# Reading a Helical Interface: A Binder for a DinB Family Protein

What does it take to hold a surface that is greasy in one spot, positively charged in the next and lined with histidines in between? That is the problem posed by this site on a DinB family protein from Bacteroidota. A binder needs oily side chains where the target is oily, polar groups where the target offers hydrogen bonds, and a shape that satisfies both at once. The binder here is a minibinder of 81 residues, and its helices 1 and 3 face the target.

Nothing here is measured: the structures are computed, and the effect of each change is inferred from how convincingly a predicted model joins the two proteins.

Target sequence: MKNYCIQNLLQIKELICNMKVEDFSKKLEILSGSSIGQHLRHILELYQCLLDGAFENEVNYDNRKRNLRLETDPEFALTTIEEISEKIFNLDGDKYLNMLGAFSAHSEKKIAIKTSIYRELAYNLEHSIHHQALIKIGLSALGLSNLVDIDFGVAPATIKYKNSQKIQTPVSY

Starting binder sequence: GEEQERRIDALLERFAKRIIKLVKDGKKNGWSAAELSAKFNEAYDDFVSDVRKVAGELDAHAVLKIDLADSYAIVMLDMYQ

Here is the predicted structure of the unmutated complex.
């Protein structure tokens, strides 16, 4: 689980390294007024929330901290990705967590759901891939589609299906 | 080929614009996330149907664009809530 998250974060890091700051923070109509940087901020804040909460065997995504610098400062975003990747790398196996949250606007009752670090990493990876799809659409609107690979922001099951549709003349590897 | 891929890309852009309009209408009219989700599902189904009319059997390009459309709708609904 750890390696899949780290590999995906590397793809995001490489993109940001090649973006101009004005493109990173530009609000785009195709994204309903959000920016590529804003979608990156959603990805990183969710990972941070998990990794900070894992210190106390809890995660509560309703209480995730917001740092708008993540969507306006590409160098800060790159540093944050490196910190997240290091924390994931240093995880010592899977372990039990409680996920807290309020699931009704009409109740202050918090519900605790049993989960694990690796289960929440899988959730964060899926969440990241969804936001990466919006980033990819935003890059297309900017004429910057060449900054990412064709599989960027695509679900693993879809990549497998796409690869099965290729004519079977692979270079033998 | 290339013409078919351009037609599918145009369908995706039209789908994205439809989702944006539904979000704006939902905010204006006070729609719940459940009401908006139902309208997103209709738009997504129409998009997939239109792609199948263009591509017939779904090739790699069509599959990638359907995946992008699904992710787009998911995130836009989450951000609405």
């Amino acid at each position: 689980m750890k390696n899949y998250c780290i590999q995906n974060l590397l793809q995001i890091k490489e993109l940001i390294c090649n973006m101009k700051v004005e493109d990173f923070s530009k609000k785009l109509e195709i994204l309903s007024g959000s920016s590529i940087g804003q979608h990156l901020r959603h990805i990183l804040e969710l990972y941070q929330c998990l990794l900070d909460g894992a210190f106390e065997n809890e995660v509560n995504y309703d209480n995730r901290k917001r740092n708008l610098r993540l969507e306006t400062d590409p160098e800060f975003a790159l540093t944050t990705i490196e910190e997240i990747s290091e924390k994931i790398f240093n995880l010592d196996g899977d372990k039990y967590l409680n996920m807290l949250g309020a699931f009704s606007a009409h109740s202050e009752k918090k519900i605790a759901i049993k989960t694990s670090i690796y289960r929440e990493l899988a959730y964060n990876l899926e969440h990241s891939i969804h936001h990466q799809a919006l980033i990819k659409i935003g890059l297309s609107a900017l004429g910057l589609s060449n900054l990412v690979d064709i599989d960027f922001g695509v679900a693993p099951a879809t990549i497998k299906y796409k690869n099965s549709q290729k004519i079977q003349t692979p270079v033998s590897y | 080929g290339e013409e078919q891929e351009r037609r599918i890309d145009a369908l995706l852009e039209r789908f994205a614009k439809r989702i944006i309009k539904l979000v704006k209408d939902g905010k204006k009219n006070g729609w719940s996330a459940a009401e908006l989700s139902a309208k997103f599902n209709e738009a997504y189904d129409d998009f997939v149907s239109d792609v199948r009319k263009v591509a017939g059997e779904l090739d790699a390009h069509a599959v990638l664009k359907i995946d992008l459309a699904d992710s787009y709708a998911i995130v836009m609904l989450d951000m609405y809530q």

On the target, I30, L31, L134, I137, I150 and V154 supply greasy surface, H39, H42, H130 and H131 supply histidine rings, and K136 and K162 bring positive charge. Each mutant below is compared with the parent sequence, the best design so far. A change joins the parent only if predicted binding improves; otherwise it is set aside. Try to answer each question before reading on.

## The central face of helix 3

What consequence does S71G have for the binding of the binder to the target?

Predicted binding becomes much weaker. In the parent, S71 of the binder sits on helix 3 against the target's H130. With G71, the model gives no placement of this residue that can be trusted, so the new contacts are unknown. A likely reason is that glycine has no side chain to offer H130 and also makes a helix more flexible.

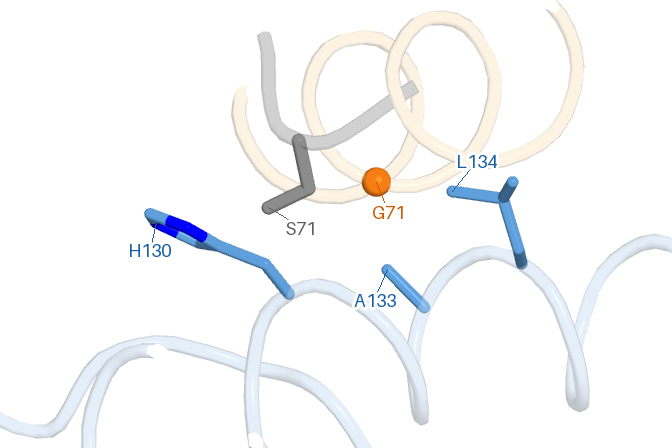
Close-up of S71G, with the variant laid onto the earlier design's pose, the old side chain in gray, the new one in orange and the target's H130, A133 and L134 in blue. These views use one predicted model apiece and draw its polar contacts as dashes; the text follows the consensus of the predictions, so the two can differ.

Categorise L64E: affinity-enhancing, affinity-reducing, or affinity-neutral.

Affinity-reducing, by prediction, and plainly so. On helix 3, L64 rests against the target's I150, V154 and K162. E64 instead forms salt bridges with K136 and K162. Elsewhere, the backbone of L58 gains a hydrogen bond to Y161 and S71 gains one to H130, but D67 loses V154 and its bond to the backbone of A155, and L68 loses K136. The new charge pairs probably don't repay the greasy contact given up at I150 and V154.

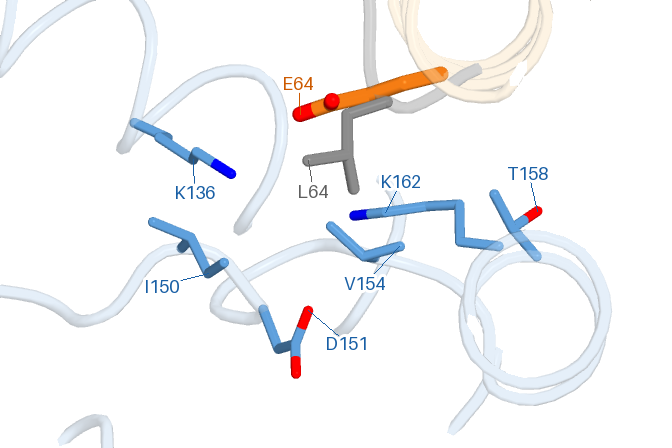
Close-up of L64E, showing the target's K136, I150, D151, V154, T158 and K162.

Does the Y72S variant hold on to the target more tightly?

Seemingly not; its predicted grip loosens severely. Y72, on helix 3, does two jobs in the parent: it hydrogen-bonds to the backbone of the target's I30 and lies against L134 and I137. For S72 the model offers no reliable position. Serine keeps a hydroxyl but loses the ring, so it is probably too small to do both jobs.

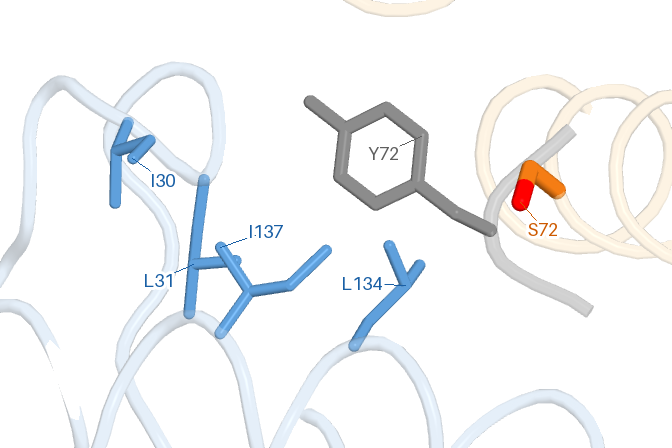
Close-up of Y72S, showing the target's I30, L31, L134 and I137.

Is V75H tolerated without loss of affinity?

No, the model expects a large loss of affinity. V75 is a small, greasy residue on helix 3, nestled against H130, H131 and L134 of the target. Where H75 would settle is uncertain, as no dependable pose emerges. Histidine is bulkier and more polar than valine, which probably suits this spot poorly.

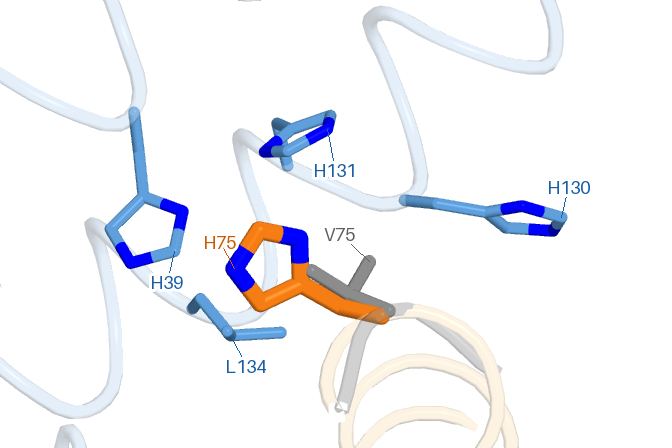
Close-up of V75H, with the variant laid onto the earlier design's pose, showing the target's H39, H130, H131 and L134.

Say we engineer Y72R into the binder. Gain, loss, or no real change in binding?

Loss, and a large one, according to the prediction. The parent's Y72 again stands to lose its hydrogen bond to the backbone of I30 and its contact with L134 and I137. R72 has no trustworthy placement. Arginine is long and can hydrogen-bond, but it carries a positive charge and has no aromatic ring, a likely handicap beside two greasy target residues.

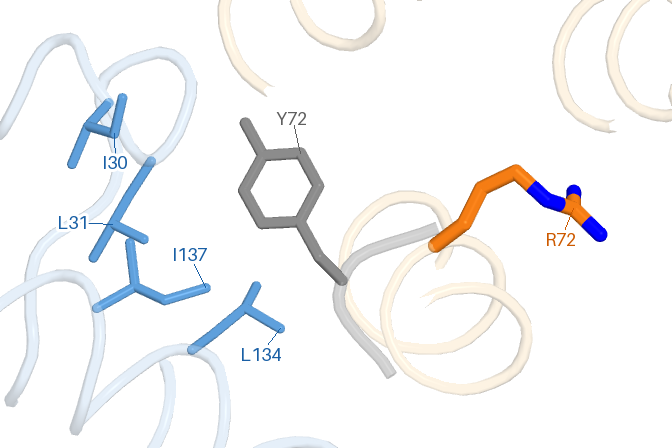
Close-up of Y72R, with the variant laid onto the earlier design's pose, showing the target's I30, L31, L134 and I137.

What is the net effect on binding when the parent sequence is altered to give the V63H mutant?

A large net loss in predicted binding. V63, on helix 3, lies against the target's Y161, and H63 still does. The damage shows up nearby: A60 no longer meets K162, and D67 loses both V154 and its hydrogen bond to the backbone of A155. Perhaps the larger, more polar histidine disturbs its neighbours, though the retained contact with Y161 leaves the size of the loss only partly explained.

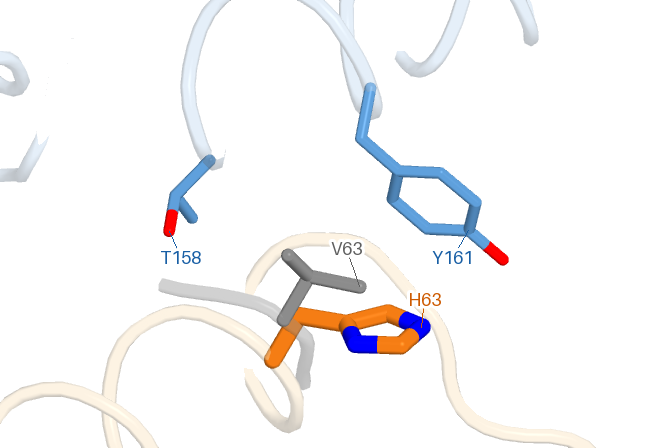
Close-up of V63H, showing the target's T158 and Y161.

## The far end of helix 3

What consequence does M79A have for the binding of the binder to the target?

Binding is predicted to become much weaker. M79 lies near the end of helix 3, where it makes only slight contact with the target's Q38, H39 and H42. A79 has no confidently modelled position. Alanine is much shorter and should reach less of this surface, yet such light contacts in the parent don't really account for so large a drop.

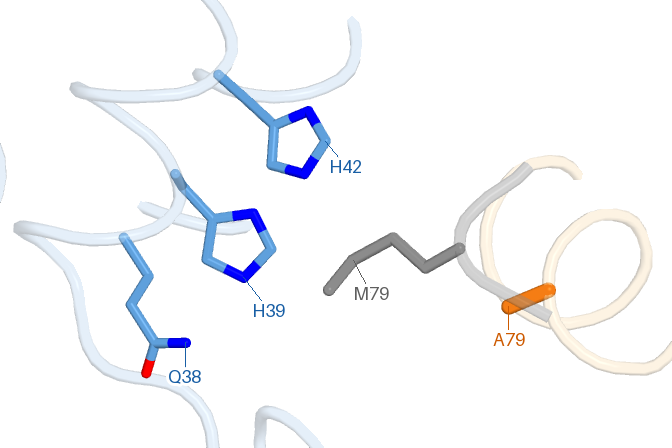
Close-up of M79A, showing the target's Q38, H39 and H42.

Categorise V75S: affinity-enhancing, affinity-reducing, or affinity-neutral.

Strongly affinity-reducing, in the model's estimate. The parent's V75 touches H130, H131 and L134 of the target, and the model cannot settle on a pose for S75. Serine is close to valine in size, so bulk is not the obvious culprit here. Its polarity is the likelier problem, and histidine at this position shares it.

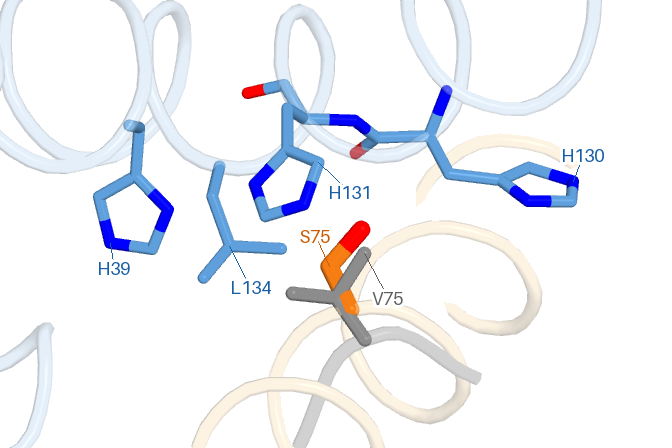
Close-up of V75S, showing the target's H39, H130, H131 and L134.

Does the Y72L variant hold on to the target more tightly?

Seemingly not; the predicted grip is far looser. This is an informative swap, because leucine is greasy and could in principle still suit L134 and I137. What it cannot do is replace the side-chain hydrogen bond from Y72 to the backbone of I30. L72 is not placed with any confidence. Taken with serine and arginine, the result suggests that position 72 needs the aromatic ring and the hydroxyl together.

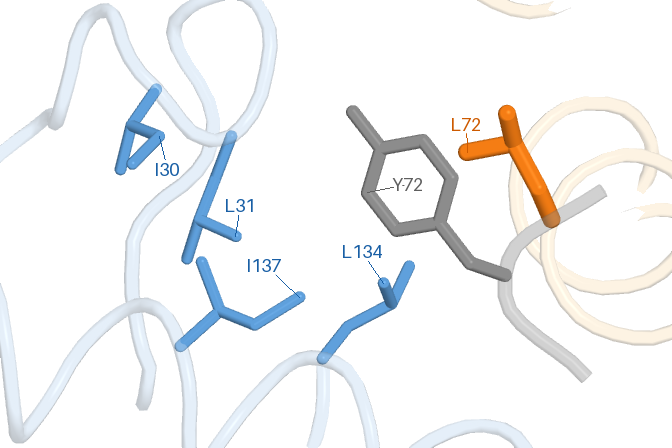
Close-up of Y72L, showing the target's I30, L31, L134 and I137.

Is M76A tolerated without loss of affinity?

No, much of the affinity is predicted to be lost. On helix 3, M76 lies against the target's S32; A76 has no lasting contact, and the whole binder shifts. A16 loses I30, I20 loses S32 and D67 loses V154. In return, the L58 backbone hydrogen-bonds to Y161, L64 meets T158 and S71 hydrogen-bonds to H130. Alanine is probably too short to hold the original arrangement in place.

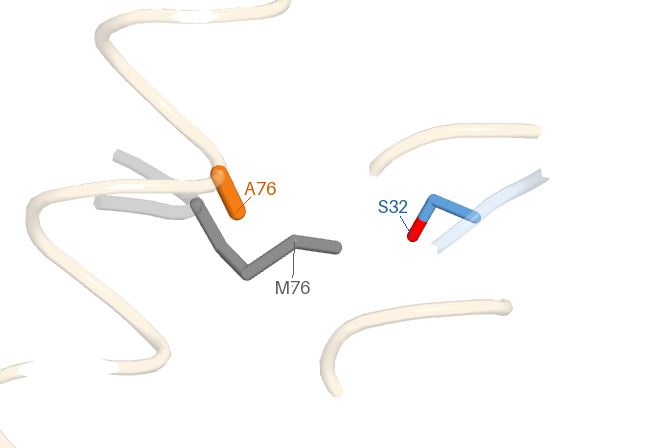
Close-up of M76A, showing the target's S32.

## Helix 2, away from the target

Say we engineer F40I into the binder. Gain, loss, or no real change in binding?

Gain: predicted binding is plainly better. Yet F40 sits on helix 2 with no steady contact to the target, and I40 has none either. Nothing in the contacts explains the improvement. An indirect effect through the binder's own fold is possible, but that is a guess. The change is kept, so the parent sequence now carries I40.

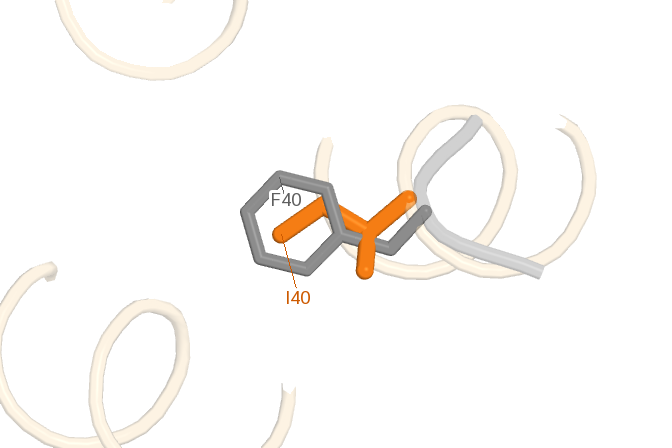
Close-up of F40I, where no target residue is close enough to be drawn.

What is the net effect on binding when the parent sequence is altered to give the E42K mutant?

No net effect is predicted. E42 is also on helix 2, and neither it nor K42 has a steady contact with the target. Reversing the charge is a drastic chemical change, but it probably matters little so far from the interface. The parent stays as it was, with E42.

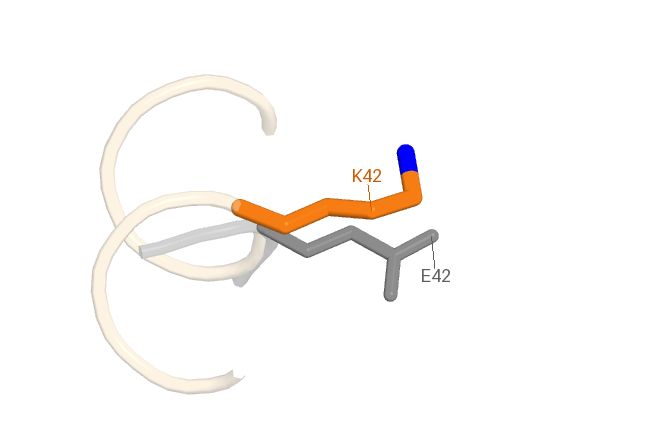
Close-up of E42K, where no target residue is close enough to be drawn.

## Where helix 1 and helix 3 share the surface

What consequence does V75E have for the binding of the binder to the target?

Predicted binding becomes much weaker. V75 still provides the greasy contact with the target's H130, H131 and L134, and no believable pose is found for E75. Glutamate brings a negative charge and more length. Histidine, serine and glutamate differ in size and charge, but all are more polar than valine, which is the simplest shared explanation for their failure to match it in the model.

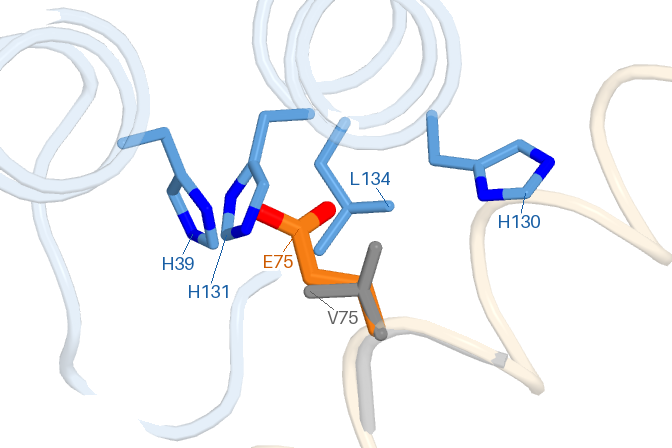
Close-up of V75E, with the variant laid onto the earlier design's pose, showing the target's H39, H130, H131 and L134.

Categorise E13M: affinity-enhancing, affinity-reducing, or affinity-neutral.

Affinity-reducing, and strongly, by prediction. That is surprising from the contacts alone. E13, on helix 1, has no steady contact with the target, whereas M13 meets I30 and I137. K24 also gains a salt bridge with the target's E29, and M76 gains L31. No contact is seen to be lost, so the model's picture does not explain the result. It is a reminder that added contacts need not mean better predicted binding.

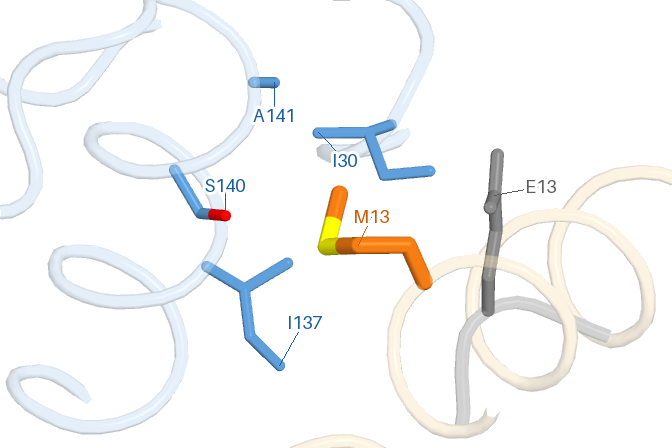
Close-up of E13M, showing the target's I30, I137, S140 and A141.

Does the A16F variant hold on to the target more tightly?

Seemingly yes; the predicted grip is plainly firmer. A16, on helix 1, touches only I30 of the target. F16 touches I30 and I137, and S71 on helix 3 gains a hydrogen bond to H130. The large, greasy phenylalanine probably covers more of the oily patch than alanine can. The change is kept, and the parent now carries both F16 and I40.

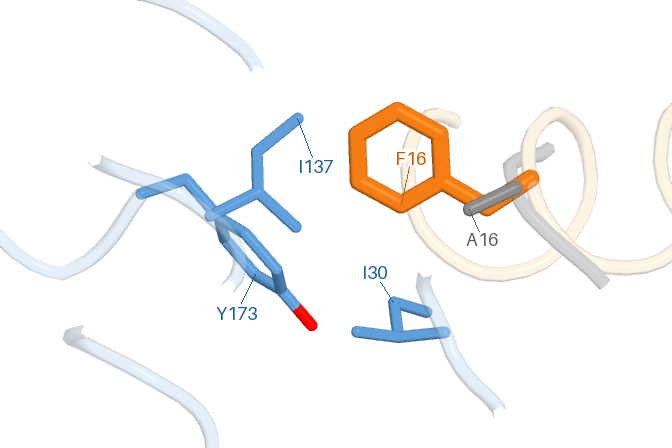
Close-up of A16F, showing the target's I30, I137 and Y173.

Is D70R tolerated without loss of affinity?

Yes, tolerated, with predicted affinity about unchanged. D70, on helix 3, only grazes the target's H130, and R70 has no steady contact at all. With so little at stake in the parent, even a reversal of charge probably has little to disturb. D70 remains in the parent.

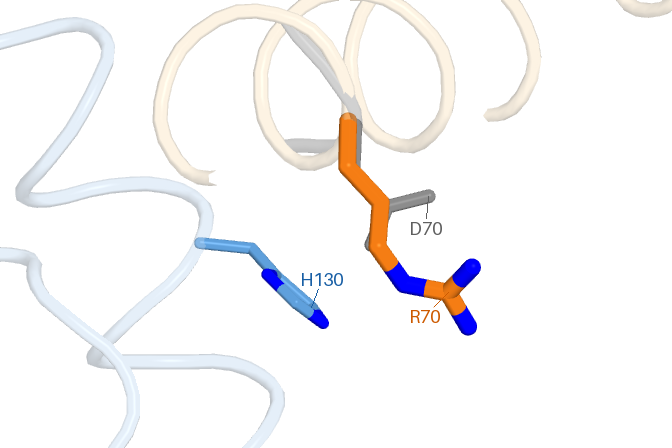
Close-up of D70R, showing the target's H130.

Say we engineer E13M into the parent that now carries F16. Gain, loss, or no real change in binding?

No real change is predicted. E13 makes no steady contact, while M13 now lies against the target's I30 but not I137. The same change looked very costly when position 16 was alanine, so its effect seems to depend on its surroundings. Perhaps F16, which already covers I30 and I137, leaves methionine little to add, but the contacts don't settle why the earlier penalty disappears. The parent keeps E13.

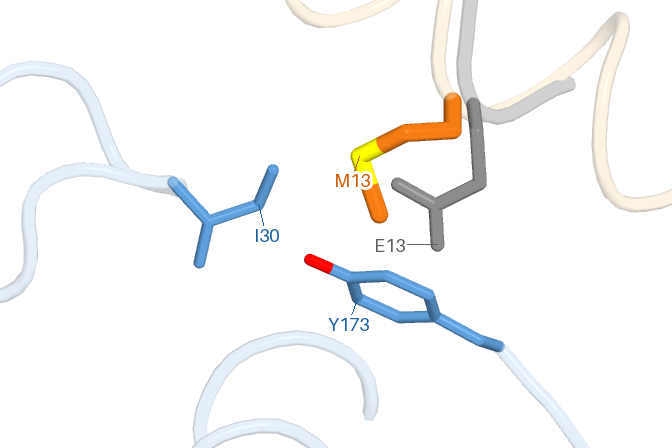
Close-up of E13M, showing the target's I30 and Y173.

What is the net effect on binding when the parent sequence is altered to give the D67L mutant?

A large net loss in predicted binding. D67, on helix 3, hydrogen-bonds to T158 and to the backbone of A155, and also rests against V154 and T158. L67 has no steady contact, and the binder shifts. A60 loses K162, V63 loses T158 and L64 loses I150, while I20 gains S32. The likely reason is that leucine cannot form the hydrogen bonds that aspartate makes.

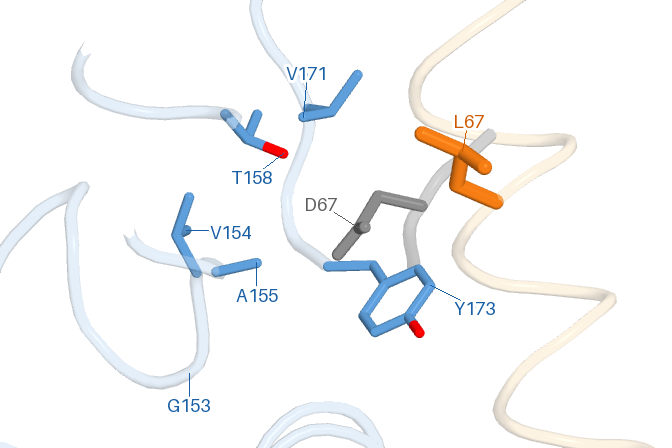
Close-up of D67L, showing the target's G153, V154, A155, T158, V171 and Y173.

The best design overall is therefore the starting binder with A16F + F40I, predicted to bind plainly better than the start.

Final binder sequence: GEEQERRIDALLERFFKRIIKLVKDGKKNGWSAAELSAKINEAYDDFVSDVRKVAGELDAHAVLKIDLADSYAIVMLDMYQ

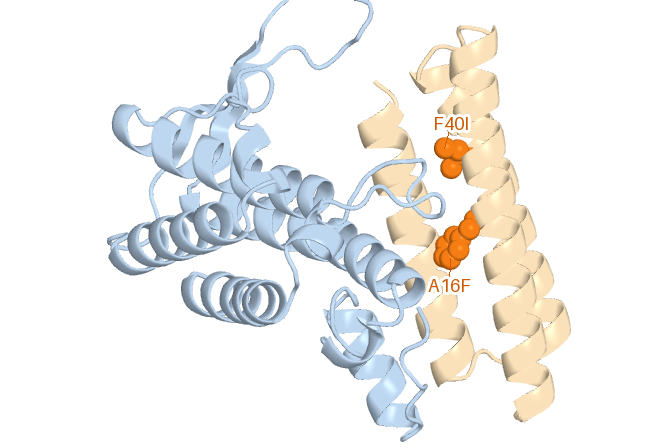
The whole final complex, with the target in pale blue, the binder in pale orange and the side chains that differ from the start as orange spheres.

## What this target wants from a binder

The predictions favor a binder whose helix 3 carries most of the interface, with helix 1 covering the greasy patch at I30 and I137. Position 72 favors tyrosine: serine, arginine and leucine all fare far worse, so neither a hydroxyl, nor length, nor greasiness is enough alone. Position 75 favors a compact, greasy side chain against H130, H131 and L134, and the polar or charged replacements tried there are best avoided.

Position 64 favors leucine over glutamate, even with lysines nearby to pair with the charge. Position 67 favors aspartate, whose hydrogen bonds to T158 and the A155 backbone leucine cannot supply. At 63, valine is preferred to histidine; at 71, serine to glycine; and at 76 and 79, methionine to the shorter alanine. Each of these rests on a single substitution, so other side chains remain open questions.

On helix 1, position 16 favors a large aromatic residue over alanine. Position 13 is less clear, since methionine looks harmful beside A16 and neutral beside F16. Away from the contacts, charge reversals at 42 and 70 change little, while F40I helps for reasons the contacts don't show. The advice the predictions favor is to protect the anchors on helix 3, fill the oily patch from helix 1, and not to judge a change only by the contacts it adds.